Engineer: The target is a DUF2004 domain-containing protein from Nocardiaceae.

Target sequence: MTTHSGSAIVDETLGTFVRGHHILSDGVRLDDDYFSLTRNIDGRDVGFIAHSVDSDAVRGMLPRLHHVFDQLQRLHRQAAEAVVYEFSEDPTSTEELDDALRDLALDAVEVFPDNEVVLDLADTCGSHFMDGYWPAVRFNGDDNVVKVTVES

Starting minibinder: SRLETQKKLFEDYVHVLKWNVDKSKRFSGDLKVALKATGNQFLEQIAAAKDMDSLIKLNAKFLALKEKYFPGLKFSQAEYEAAQ

In silico complex, binder last:
Amino acid sequence: MTTHSGSAIVDETLGTFVRGHHILSDGVRLDDDYFSLTRNIDGRDVGFIAHSVDSDAVRGMLPRLHHVFDQLQRLHRQAAEAVVYEFSEDPTSTEELDDALRDLALDAVEVFPDNEVVLDLADTCGSHFMDGYWPAVRFNGDDNVVKVTVES
Amino acid sequence: SRLETQKKLFEDYVHVLKWNVDKSKRFSGDLKVALKATGNQFLEQIAAAKDMDSLIKLNAKFLALKEKYFPGLKFSQAEYEAAQ
């Protein structure tokens, strides 16, 4: 049996990144376009995703991910606040921001070759988004929010 | 309103599905045509939905379609917009 999925990228800080796959109902294998791992952070599984199929490019993105990991609580708060700002019809209150941080859990951190980062949040209350939709917050290389989207 | 906001979001992701169908190398041309037509039917039904309960039921059908043809794949609005 021949395999090309033996590539793994060992990172001393975050763990081992691997390229995953999906098996379709007809047995066809679709390899992911990224490397990833999962870490349990404060009792919740968080995905760390590096967007490339090239292991050297992924290694080049690891310093960015380390920075984000070191600043994770701050960036998570910024992301939750950005979501509230984007979707609030009224001026944002301190109570609304505190509720958002509790209700919008961190699900994943994604890094791209241009050093942008996306934090994917989960609506733990289920009252803000329909099933299959979640807010995501994009940060530029200087950790500034540049876009809020709703992903599916 | 909440209904109109959710309709806009849902419509956006029907367009993302159609784009993923178009770029896929796994589907025959006939299947691509059928899936895009199904997408257009979703757009009509979204526009016709009169309450959140109807929209949620329609969304459940859309998510089932997505899982059938694109199992486990995230649809990204940002990637769609960048490719346009």

All structures and effects on binding here are computed predictions rather than measurements.

Would you expect the binder edit I56W to destabilise the complex?

Analyst: Yes, the complex is likely destabilised. I56, on the binder's third helix, rests against target M130, and with tryptophan there is no reliable docking. The large ring may not fit beside that methionine. The start remains the running best.

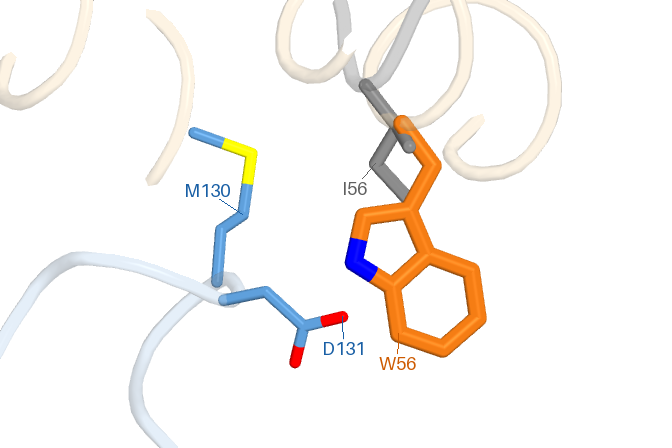
I56W near target M130 and D131, with the old side chain gray, the new one orange and target residues blue. Here and below, any dashes link polar atoms that lie close in one sampled model; the text counts only contacts that most of the models share.

Engineer: In your view, is I56F/L63Y a gain or a loss for binding?

Analyst: A large predicted loss. Both sit on helix 3, where I56 meets target M130 and L63 grazes target D131, G132 and S152. The candidate cannot be placed with confidence. Crowding is plausible, but either ring could be responsible.

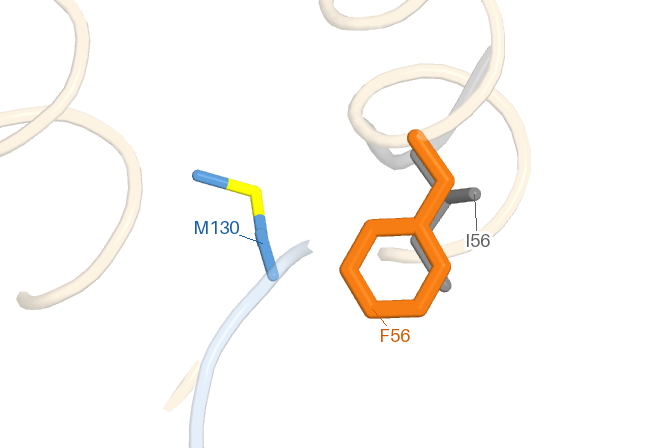
I56F beside target M130.

Engineer: Would L73K/F75L be a gain or a loss?

Analyst: A loss, as modelled. In this binder loop, L73 brushes target S152 and F75 hydrogen-bonds to it, backbone to backbone. The candidate's position is too uncertain to show what becomes of either contact.

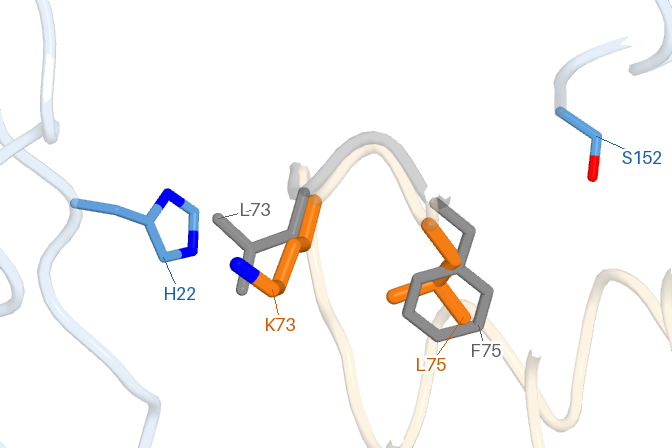
L73K/F75L with target H22 and S152.

Engineer: Does R2H/F75M reduce binding?

Analyst: No, predicted binding holds, and the start stays the running best. On helix 1, histidine skims target S127 and H128, where arginine skimmed only S127. Methionine keeps the backbone bond to target S152, which needs no aromatic ring, although binder K66 loses its own bond to that residue.

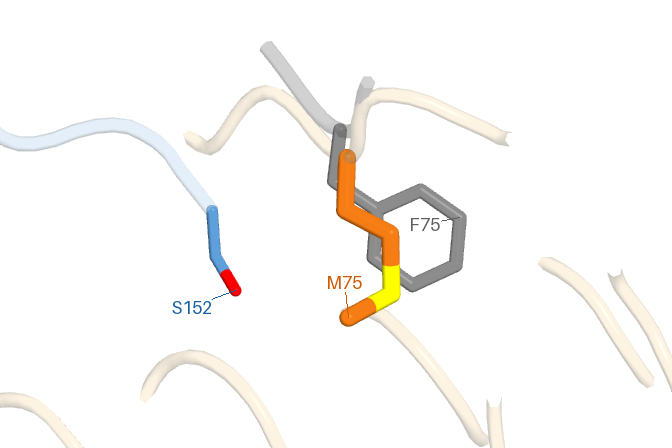
F75M beside target S152.

Engineer: Give a verdict on Y13N/Q77N: tighter, looser or the same?

Analyst: About the same, as computed, so neither is kept. Y13, on helix 1, lies against target Y133, V150, E151 and S152 and bonds to the V150 backbone. Asparagine covers less but hydrogen-bonds to target Y133 and S152. On helix 4, N77 turns a faint touch on target E151 into a bond from its own backbone. The new bonds may offset the lost packing.

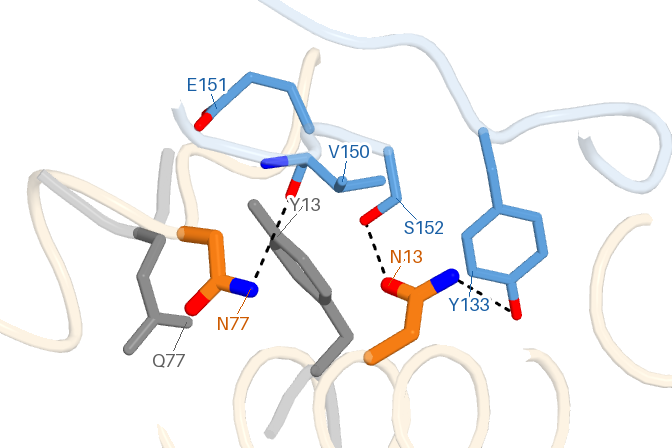
Y13N/Q77N with target Y133, V150, E151 and S152.

Engineer: With F62R/K66R, is binding tightened or loosened?

Analyst: Loosened, by the look of the prediction. On helix 3, F62 only just reaches target Y133, while K66 bonds to the backbone of target S152. No dependable arrangement emerges with the arginines, so the cause is unclear.

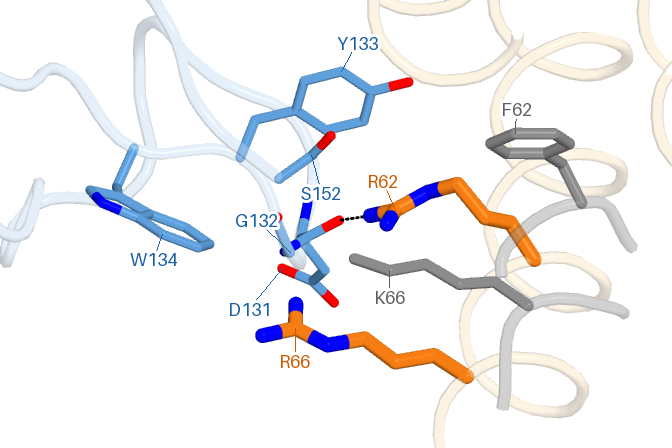
F62R/K66R with target D131, G132, Y133, W134 and S152.

Engineer: Would you expect S76F to destabilise the complex?

Analyst: Yes, that is the prediction. The binder's loop serine hydrogen-bonds to target E151. Phenylalanine leaves the docking uncertain, perhaps because it puts a bulky nonpolar ring where a small hydroxyl met a carboxylate.

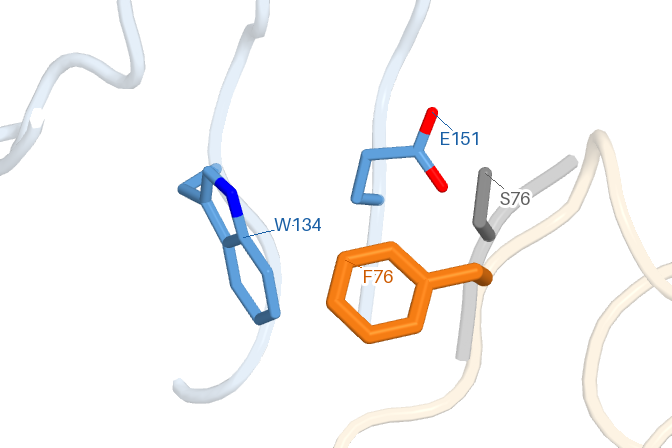
S76F near target W134 and E151.

Engineer: Do you see R26D as a gain or a loss?

Analyst: A large computed loss. R26, in a binder loop, leans on target L24 and L30, and the aspartate candidate has no trustworthy placement. Arginine's long hydrocarbon stem can cover leucines in a way a short acid probably cannot.

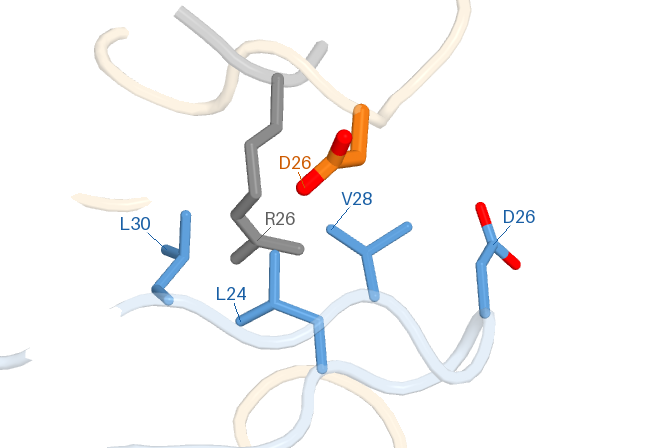
Binder edit R26D with the target's L24, D26, V28 and L30.

Engineer: Would L9I be a gain or a loss for binding?

Analyst: A predicted gain, and it becomes the running best. On helix 1, isoleucine keeps leucine's contacts with target Y133 and V150 and adds F129. Branching nearer the backbone seems to suit this hydrophobic patch. Elsewhere, binder Q77 now meets target T149 and bonds to the V150 backbone.

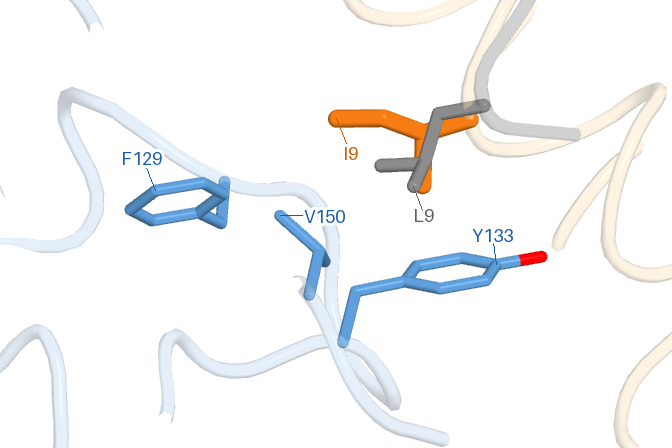
L9I among target F129, Y133 and V150.

Engineer: Does adding L55F reduce binding?

Analyst: Yes, it is predicted to. L55, on helix 3, sits against target M130, whereas phenylalanine hardly reaches it. Binder I56 also loses M130, and binder K66 loses a bond to target S152. The flat ring may disturb the fit around the methionine.

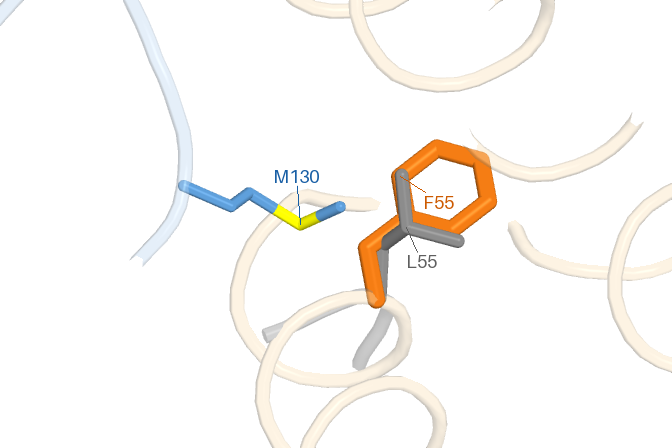
L55F beside target M130.

Engineer: Your verdict on L55H: tighter, looser or the same?

Analyst: Looser, as modelled. Histidine still contacts target M130, but binder F10, M52 and I56 no longer do. Together with L55F, this suggests that leucine's shape lets its neighbours close around the methionine.

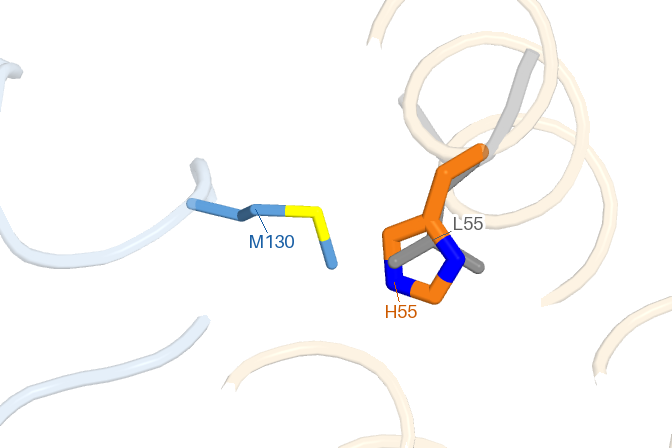
L55H beside target M130.

Engineer: With R26K/F75Y, is binding tightened or loosened?

Analyst: Loosened, going by the prediction. Lysine gives up arginine's hold on target L24 and finds no lasting partner. Tyrosine keeps backbone bonding to target S152 but loses the packing there. Binder Y13 loses target V150 and E151, while binder R2 and Q77 gain bonds to the target backbone. Neither edit can be blamed alone.

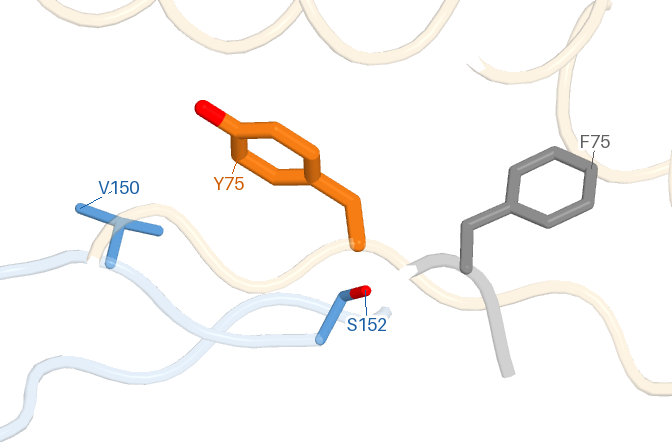
F75Y near target V150 and S152, with the old binder laid onto the new pose.

Engineer: Would you expect R2Y/I56V to destabilise the complex?

Analyst: No, it is predicted to be stabilised, and both edits join the running best. Tyrosine retains arginine's bond to the backbone of target S127 and adds packing against S127 and H128. The smaller valine still reaches target M130. The ring's broad surface may help, though the edits' effects cannot be separated.

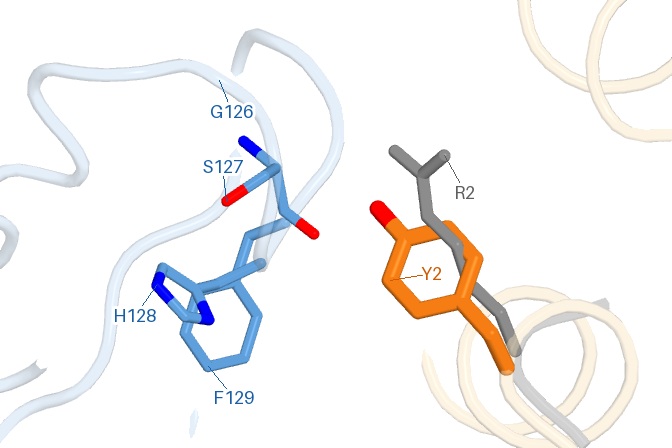
R2Y with target G126, S127, H128 and F129.

Engineer: In your view, is S1D/S76R a gain or a loss?

Analyst: A computed gain, so both are carried forward. At the binder's tip, serine grazed target E89, while aspartate has no consistent partner. R76 trades serine's bond to target E151 for a salt bridge with E110, but comes near the target's like-charged R138. Binder R26 gains target L30, while binder F75 and Q77 lose contacts. These mixed changes leave the gain unexplained.

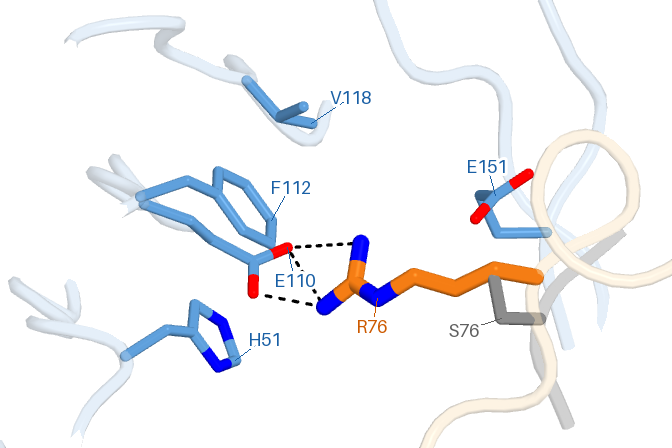
S76R with target H51, E110, F112, V118 and E151.

Engineer: Would Y13H be a gain or a loss?

Analyst: A predicted gain, giving a new running best. Histidine stops packing against target V150 but keeps the bond to its backbone, stays against Y133, E151 and S152, and adds a hydrogen bond to S152. Binder Q77 re-engages target T149 through E151, although binder L63 and K66 lose contacts. A smaller polar ring may fit the end of this target strand better.

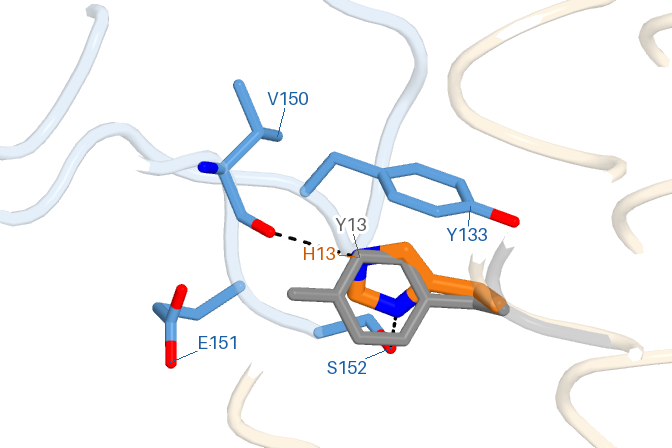
Y13H among target Y133, V150, E151 and S152.

Engineer: Does F10R reduce binding?

Analyst: Yes, predicted binding falls sharply. F10, on helix 1, contacts target M130. Arginine reaches both M130 and Y133, but the binder shifts: its Y2 leaves target H128, and its Q6 loses bonds to the backbone of target H128 and M130. A charge is probably poorly tolerated in this hydrophobic cluster.

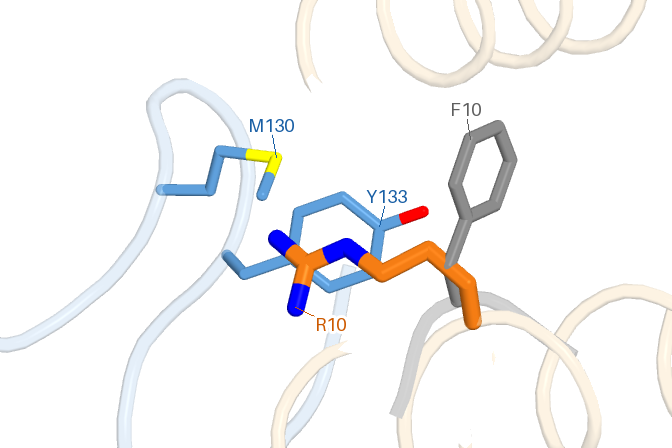
F10R beside target M130 and Y133.

Engineer: Give a verdict on R76S: tighter, looser or the same?

Analyst: Tighter, as computed, and it becomes the running best. Serine gives up the salt bridge to target E110 and restores the bond to E151, while binder A78 settles against target T149. The earlier paired gain therefore seems to come from S1D.

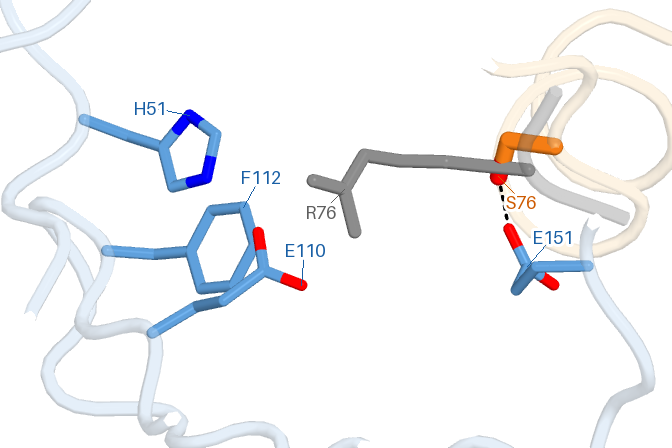
R76S with target H51, E110, F112 and E151.

Engineer: With S76Y, is binding tightened or loosened?

Analyst: Greatly loosened, as modelled. Tyrosine touches and hydrogen-bonds to target E110 instead of bonding to E151. Farther off, binder D1, Y2 and Q6 lose contacts with target E89, H128 and M130, respectively. As with phenylalanine and arginine, bulk here may hinder the binder's seating.

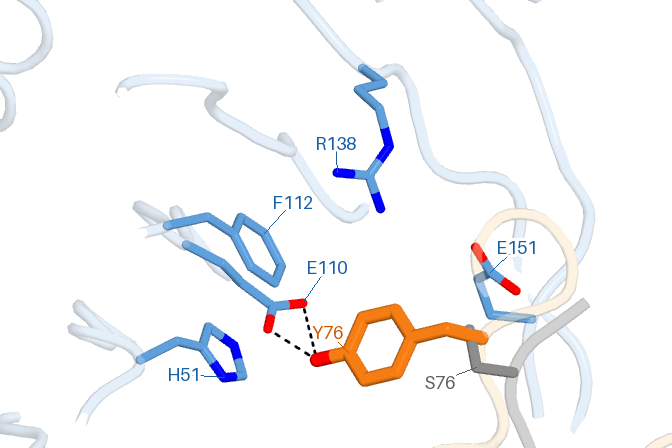
S76Y with target H51, E110, F112, R138 and E151.

Engineer: Would you expect L55F/F75L to destabilise the complex?

Analyst: Yes, it is expected to be less stable. Leucine at 75 preserves the backbone bond to target S152, but F55 makes only glancing contact with target M130, and binder V56 loses it. That echoes L55F alone, though F75L may contribute.

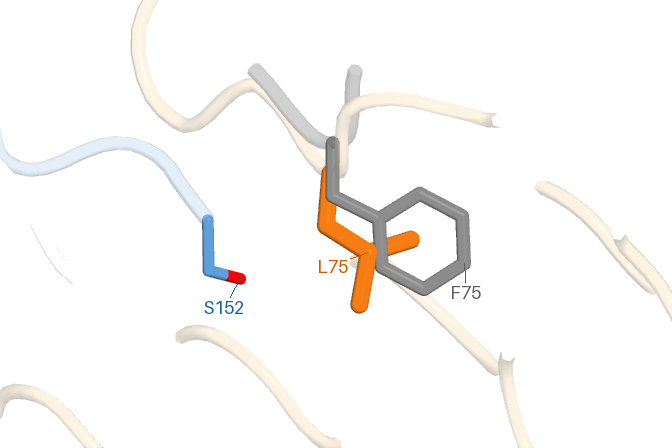
F75L beside target S152.

Engineer: Which candidate is best overall?

Analyst: The one carrying S1D/R2Y/L9I/Y13H/I56V. Its interface is confidently modelled, and its predicted binding is far better than the start's.

Its sequence: DYLETQKKIFEDHVHVLKWNVDKSKRFSGDLKVALKATGNQFLEQIAAAKDMDSLVKLNAKFLALKEKYFPGLKFSQAEYEAAQ

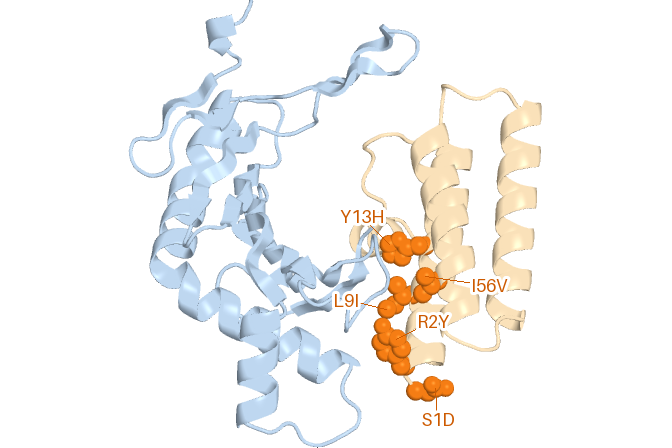
The whole final complex, with the target pale blue, the binder pale orange and side chains that differ from the start as orange spheres.

Engineer: What does this target want from a binder?

Analyst: The predictions favor a hydrophobic cup around target M130, formed by binder F10, M52, L55 and V56, with binder Q6 and N59 hydrogen-bonding to the same target loop. They favor isoleucine at 9 against target F129, Y133 and V150, and histidine at 13 bonding to target V150 and S152. Aspartate at 1 appears helpful, and tyrosine at 2 may be.

Along the target's last strand, they favor a small hydroxyl at 76 for E151, flanked by backbone bonds from binder positions 75, 77 and 78. Binder K74 and E81 complement the charges of target E110 and K147, and the long binder R26 covers target L24.

They disfavor rings at 55 or 56, arginine at 10, aspartate at 26 and bulky side chains at 76.